The target was the ribosomal processing cysteine protease Prp from Caldicellulosiruptor.

Target sequence: MIEATFLKSRKKGYYKITVKGHSHFAPKGKDIVCSAVSSIVLANVNGCIEILKAEHLLEQKEGYLEFEVLNNNEEVTKGCSLLLQTACLALKEIESQYPKYVKVEVKEDEANI

Starting minibinder: DDDDDEELLALMLAAVQFAYFVKQRFSGGEHEEEARQAYEYVLRIVETGDARKIRRAFREALPLLARLQ

Backbone model:
């Protein structure tokens, strides 16, 4: 199972994603669920890094990705929030079709909710 | 409202990105034309700006992914 957790706050919007595990939908190299999740997550995370030039923390290893947007100006912060929300909505649609293989959680950071 | 506008924009981007992924996944294969037509269909629905139609079009593209794997 792939588990994706998004954090959002009132100030930053969506600002962090953690992705861990493997879908086990099919053998490695033929796992289209794993490929779809990886493609969506990396496209949007790389958009934050390479296009928006966001200051960030990134940890990536086998079966684990953690990406966090740090303190940035308003334009970069809002752009990263949009890209991470985009990834979240796409993963939720995949979860709806493959609930045994993908789980998506959104947690709101308690600053003033 | 600004929050509703941002969510609609994110949904539109999600639908386009996913439809494009499906199109690329089947590019050059047996189902290439079907995947391309699904991509074009999703683009037309996204242009309506109707969140319910966009979510439905996204969901309709998912069975293609499952059927063609």
């Amino acid at each position: 199972m792939i588990e994706a957790t998004f954090l959002k706050s009132r100030k930053k919007g969506y600002y962090k994603i953690t992705v861990k595990g493997h879908s086990h939908f099919a053998p490695k190299g033929k796992d289209i669920v794993c490929s779809a999740v990886s493609s969506i997550v990396l496209a949007n995370v790389n958009g934050c890094i390479e296009i928006l030039k966001a200051e960030h923390l990134l940890e990536q290893k086998e079966g684990y990705l953690e990406f966090e947007v740090l303190n940035n100006n308003e334009e970069v912060t809002k752009g990263c929030s949009l890209l991470l929300q985009t990834a979240c909505l796409a993963l939720k649609e995949i979860e709806s079709q493959y609930p045994k293989y993908v789980k998506v959680e959104v947690k709101e950071d308690e600053a003033n909710i | 409202d600004d929050d509703d506008d941002e969510e609609l924009l994110a949904l539109m981007l999600a639908a386009v990105q996913f439809a494009y992924f499906v199109k690329q996944r089947f590019s050059g294969g047996e189902h290439e034309e079907e995947a391309r037509q699904a991509y074009e269909y999703v683009l037309r629905i996204v242009e309506t700006g109707d969140a319910r139609k966009i979510r439905r079009a996204f969901r309709e593209a998912l069975p293609l992914l499952a059927r063609l794997q």

All structures and binding outcomes below were computed, and none was measured.

The first variant, Gln17Thr/Leu65Tyr, ranked worse than the starting binder. Neither sequence could be placed reliably on the target, so no contacts explained the difference. The starting binder remained the working design.

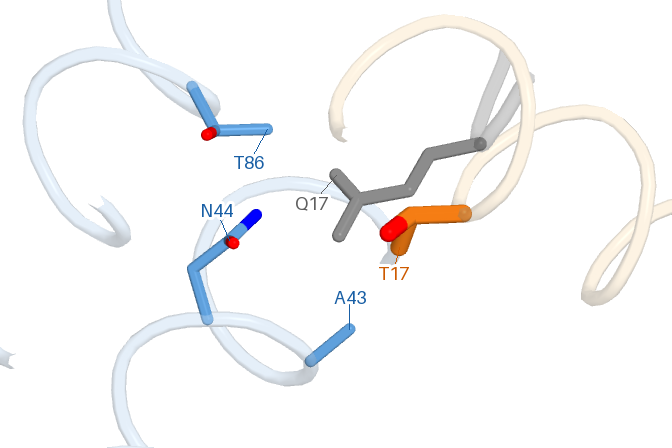
Binder mutation Gln17Thr, with the old side chain in gray, the new one in orange, and target Ala43, Asn44 and Thr86 in blue. Dashes in these pictures mark polar contacts in a single prediction; the text counts only contacts that most of the models share.

Leu13Gln/Leu62Val also ranked worse and was dropped. It made a helix 1 leucine polar and shortened another in helix 3, but the binding mode was still too uncertain to interpret.

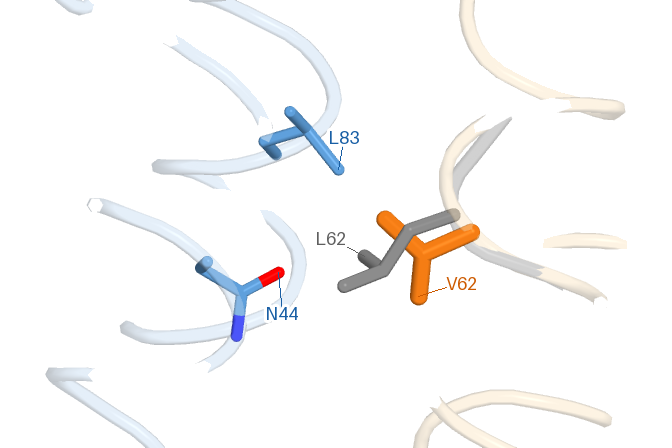
Leu62Val with target Asn44 and Leu83, the old binder superimposed on the new pose.

Phe18Met/Ala66Glu ranked far better and became the working design. The binder now had a defined position, with Met18 in helix 1 against target Ala36 and Ile94, and Glu66 in helix 3 against target Ile32. Flexible methionine may have fitted between the target helices more easily than a rigid ring, although neither mutation was tested alone.

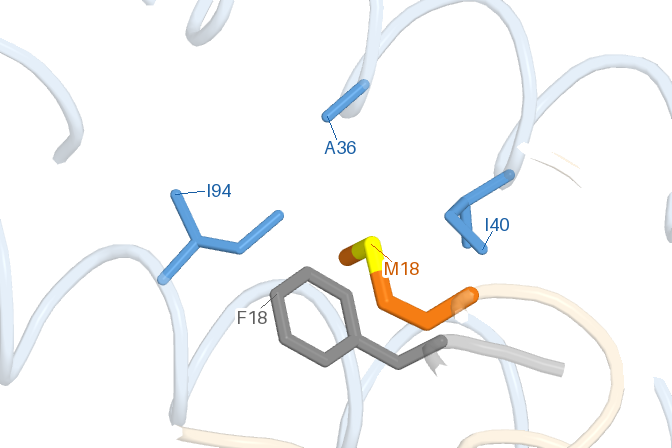
Phe18Met among target Ala36, Ile40 and Ile94.

Predicted binding was stronger with Asp5Glu/Glu6Thr, and both mutations were kept. At the start of helix 1, position 5 had no lasting target contact in either form, and Thr6 only grazed target Leu82 and Gln85, as Glu6 had. The contacts did not account for the gain.

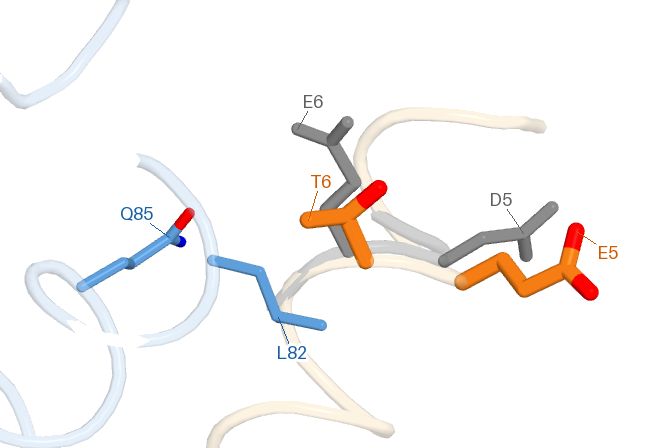
Asp5Glu and Glu6Thr with target Leu82 and Gln85.

Thr6Gln/Pro63Ala was predicted to stabilize the complex and was carried forward. The longer Gln6 hydrogen-bonded to target Ser81 and Gln85 and lay against Leu82. Ala63 gave up proline's faint contact with target Gln97 and Tyr98, but alanine generally suits a helix better. Nearby, binder Leu62 traded target Ile32 for Gln97 and binder Gln69 reached Ile32, while binder Met18 loosened from target Ala36 and Ile94. The new hydrogen bonds, a more regular helix 3, or both could have helped.

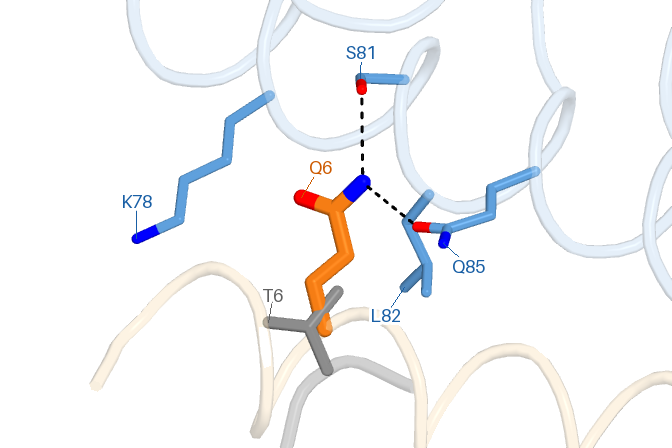
Thr6Gln beside target Lys78, Ser81, Leu82 and Gln85.

Asp2Arg/Met18Ser was predicted to be highly damaging and was discarded. Asp2 had made no steady contact, whereas Arg2 brought a positive charge close to target Lys78. Met18 had brushed target Ala36 and Ile40, and Ser18 brushed Ile40 and Ala90, putting a small polar group in nonpolar surroundings. Among other shifts, binder Arg55 lost its salt bridge to target Glu93. Repulsion and poorer filling were both plausible causes.

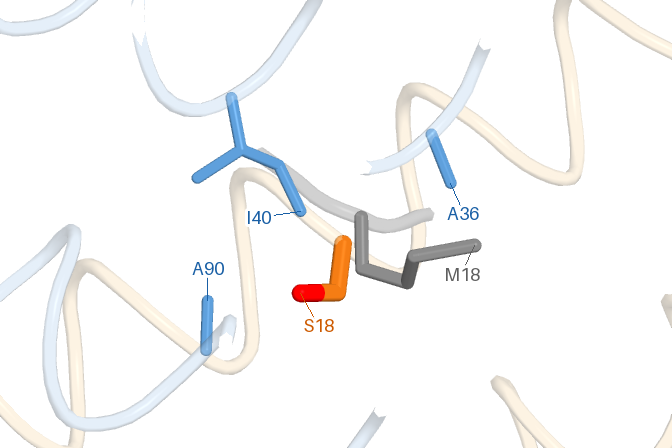
Met18Ser with target Ala36, Ile40 and Ala90.

With Phe21Gln/Glu66Phe, predicted binding was much weaker, and the working design stood. Phe21 in helix 1 had covered target Ser35, Ala36 and Ser39; glutamine kept only the latter two. Phe66 added target Phe25 and Val33 to the existing Ile32 and Tyr98 contacts but could not make glutamate's hydrogen bond to Tyr98. The extra nonpolar contact apparently did not repay the losses.

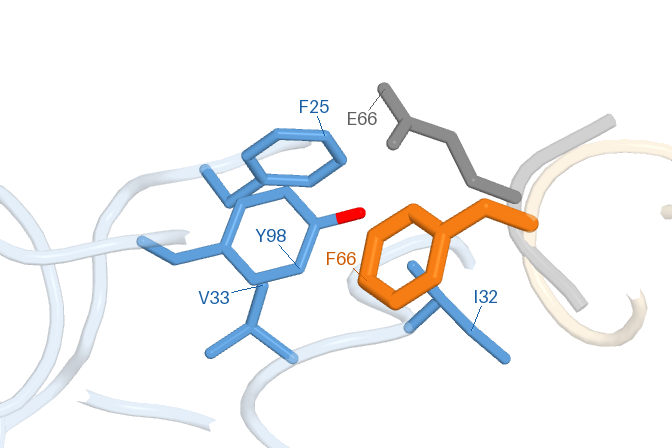
Glu66Phe among target Phe25, Ile32, Val33 and Tyr98.

Leu13Ile/Leu65His ranked far worse and was set aside. Residue 13 still met target Leu82 and Thr86, and residue 65 still met target Ile32, so the contacts gave no clear reason. A β-branched side chain within helix 1, or a polar ring against isoleucine, may have been costly.

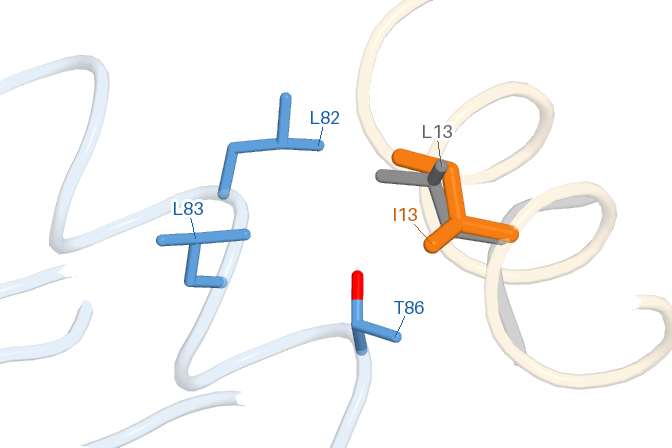
Leu13Ile beside target Leu82, Leu83 and Thr86.

Asp2Glu/Ala14Ser was predicted to be tolerated, with no real gain, and was not adopted. Glu2 formed a new salt bridge to target Lys78, and Ser14 sat against target Ala90 as alanine had. A salt bridge at a mobile helix end may be worth little, or the two effects may have cancelled.

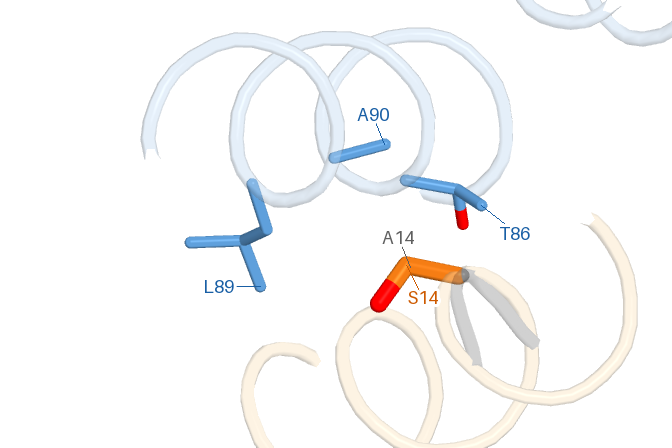
Ala14Ser with target Thr86, Leu89 and Ala90.

Phe21His/Leu62Asn was predicted to destabilize the complex greatly and was rejected. His21 kept the ring's contacts and added hydrogen bonds to target Ser35 and Ser39. Asn62 hydrogen-bonded to target Gln97 but lost leucine's packing against Ile94 and Tyr98, and binder Gln6 and Glu66 also lost contacts. Polar groups must shed water to pair up, so the new bonds probably could not replace the hydrophobic burial.

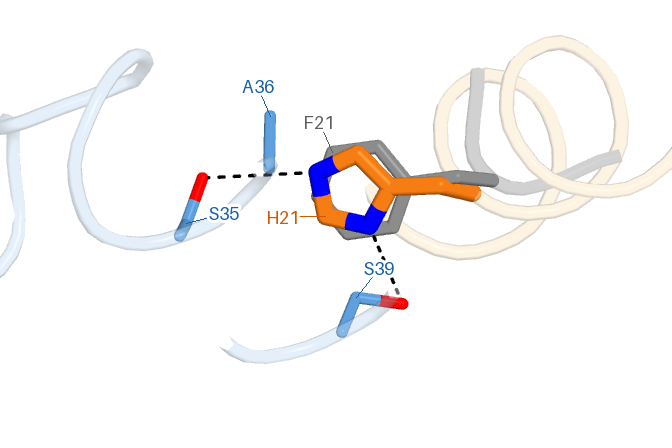
Phe21His beside target Ser35, Ala36 and Ser39.

Leu11Val/Phe58Leu gave weaker predicted binding and was not kept. Val11 rested on target Leu89, which Leu11 had only skimmed. In helix 3, however, Phe58 had spanned target Ala90, Glu93 and Ile94, and leucine reached only Glu93. The binder's Arg55 salt bridge also disappeared as neighbours rearranged, suggesting that the larger ring helped to seat this helix.

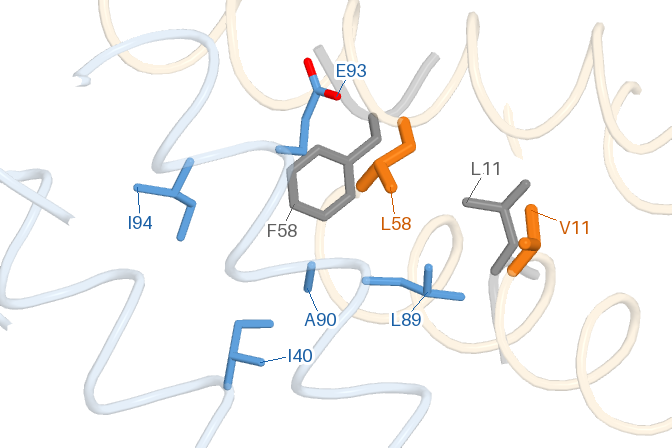
Phe58Leu and Leu11Val with target Ile40, Leu89, Ala90, Glu93 and Ile94.

Phe21Tyr/Leu65Ala ranked about level with the working design, which was retained. Tyr21 preserved the aromatic packing and added a hydrogen bond to target Ser35. Ala65 largely withdrew from target Ile32, but binder Arg25 moved onto that residue and hydrogen-bonded to target Ser35 and the Gly29 backbone. These gains may have offset the loss of leucine.

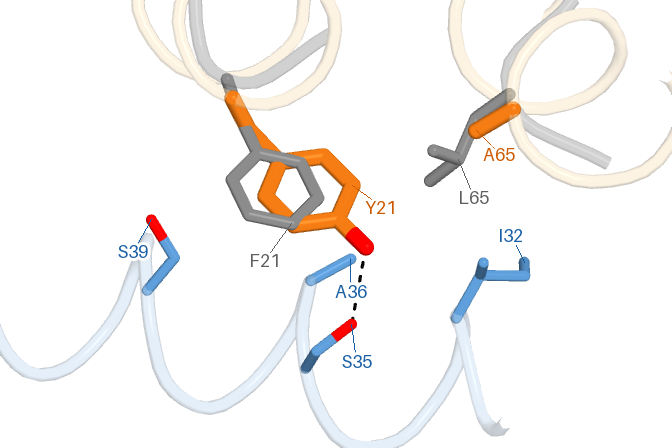
Phe21Tyr and Leu65Ala with target Ile32, Ser35, Ala36 and Ser39.

Predicted binding was far weaker for Asp2His/Gln17Arg, which was dropped. His2, like aspartate, had no stable partner on the target. Gln17, midway along helix 1, had hydrogen-bonded to target Asn44, whereas arginine merely grazed target Ala43. Losing this amide pairing was the likelier cause, though the variant did not isolate it.

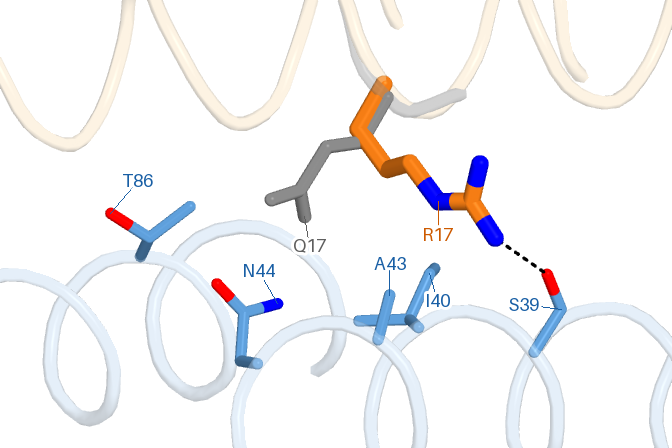
Gln17Arg among target Ser39, Ile40, Ala43, Asn44 and Thr86.

Glu7Arg/Phe58Tyr was predicted to be very damaging and went no further. Residue 7 stayed at the fringe of target Gln85 and Leu89. Tyr58 hydrogen-bonded to the backbone of target Ala90 and still lay against Ala90 and Glu93, but no longer against Ile94. Accommodating the hydroxyl may have pulled the ring off its hydrophobic seat.

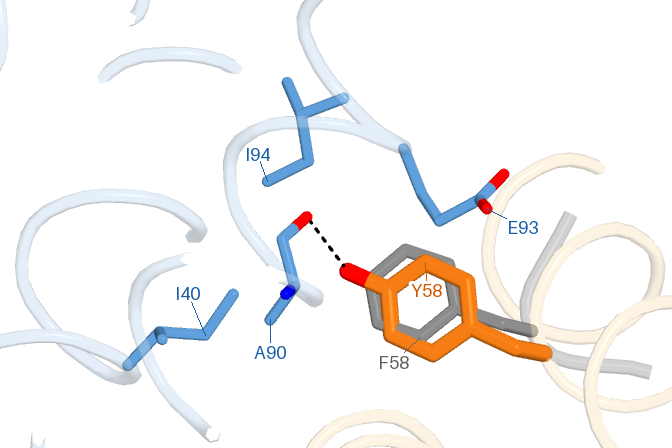
Phe58Tyr with target Ile40, Ala90, Glu93 and Ile94.

Gln6Glu/Glu66Ala ranked far worse and was discarded. Restoring these two starting residues removed hydrogen bonds at both ends of the interface. Glu6 lost those to target Ser81 and Gln85 and scarcely reached Leu82, while Ala66 kept target Ile32 but lost Tyr98 entirely. This supported a role for the polar contacts without showing which mattered more.

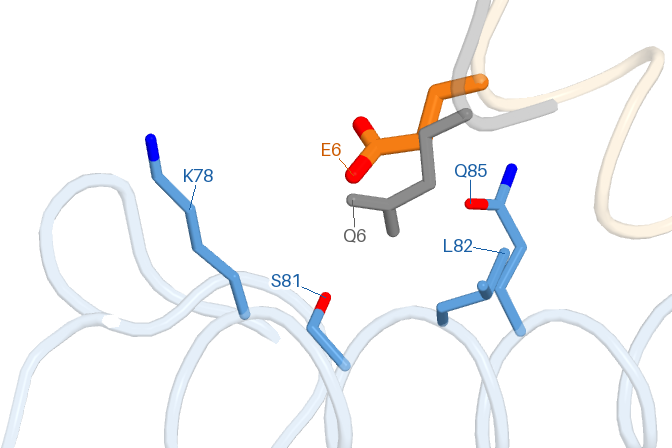
Gln6Glu beside target Lys78, Ser81, Leu82 and Gln85.

Glu7Met/Leu11Lys was predicted to destabilize the complex, leaving the working design unchanged. Met7 made firmer contact with target Leu89 than glutamate had, and Lys11, like leucine, only brushed it. Elsewhere, binder Gln6 lost its hydrogen bond to target Ser81, and binder Arg59 left target Gln97. These indirect losses may have outweighed the gain at the rim.

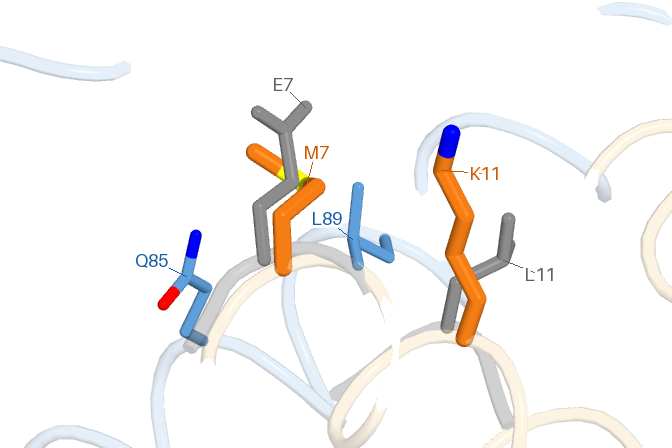
Glu7Met and Leu11Lys with target Gln85 and Leu89.

Arg55Tyr/Leu65Ile had much weaker predicted binding and was rejected. Tyr55 in helix 3 still lay against target Glu93 but had no charge for the salt bridge. Ile65 kept leucine's contact with target Ile32, while binder Met18 replaced Phe58 against target Ile94. The missing charge pair was the most evident explanation, although β-branching at position 65 could have contributed.

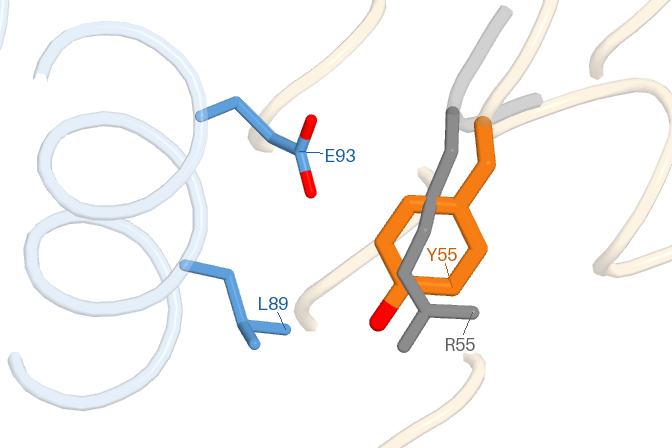
Arg55Tyr beside target Leu89 and Glu93.

Ala10Gly/Glu66Asp was predicted to be roughly neutral and was not adopted. Ala10 had rested on target Gln85 and Thr86, whereas glycine only skimmed Leu82, Thr86 and Leu89; binder Glu7, Met18 and Phe58 gained packing that may have compensated. The shorter Asp66 lost its packing against target Tyr98 but retained the hydrogen bond to it and the Ile32 contact, suggesting that the carboxylate mattered more than chain length.

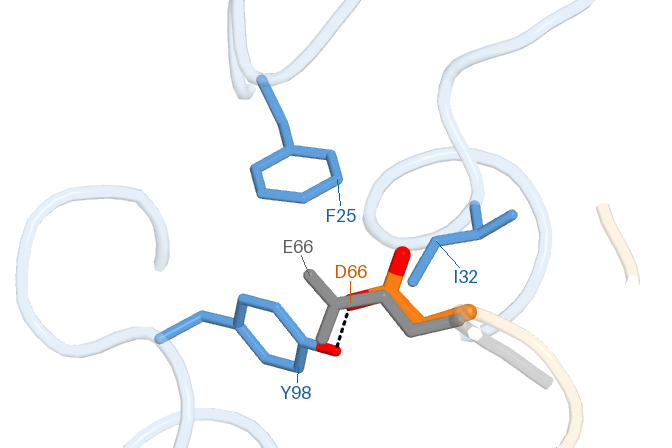
Glu66Asp with target Phe25, Ile32 and Tyr98.

The best design overall carried Asp5Glu/Glu6Gln/Phe18Met/Pro63Ala/Ala66Glu. It ranked far better than the start and had a confidently predicted interface.

Final sequence: DDDDEQELLALMLAAVQMAYFVKQRFSGGEHEEEARQAYEYVLRIVETGDARKIRRAFREALALLERLQ

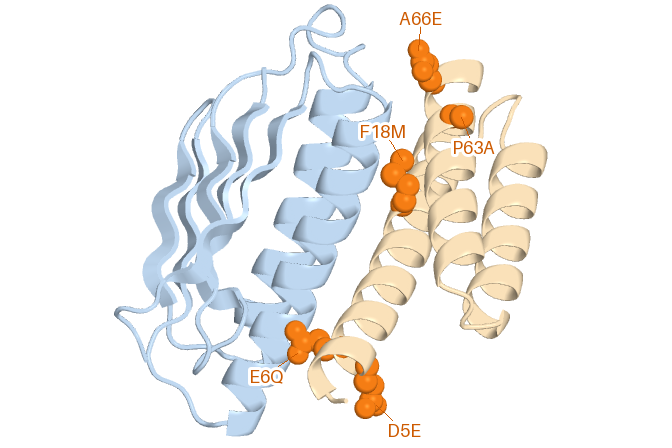
The whole final complex, with the target in pale blue, the binder in pale orange and side chains that differ from the start as orange spheres.

The predictions favored a binder that laid helices 1 and 3 on the target, combining hydrophobic packing with a few well-placed polar groups. Since mutations came in pairs, the preferences at single positions remained inferences. In helix 1, they were glutamine at 6 for target Ser81 and Gln85, leucine at 13 for target Leu82 and Thr86, glutamine at 17 for target Asn44, and phenylalanine or tyrosine at 21 over target Ser35, Ala36 and Ser39. Small residues sufficed at 10 and 14, and designs with methionine at 18 fared better than those with phenylalanine or serine.

In helix 3, the predictions favored arginines at 55 and 59 paired with target Glu93, phenylalanine at 58 on target Ala90 and Ile94, leucine at 62 against target Ile94, Gln97 and Tyr98, alanine over proline at 63, and an acidic residue at 66 to hydrogen-bond with target Tyr98. Binder Leu65 and Gln69 helped cover target Ile32. The changes to avoid were smaller polar residues at 18, 21 or 62, leucine or tyrosine at 58, a positive charge near target Lys78, and loss of the polar pairings at 6, 17, 55 or 66. Variants that gained a hydrogen bond while giving up the packing of binder Phe58 or Leu62 against target Ile94 ranked far worse.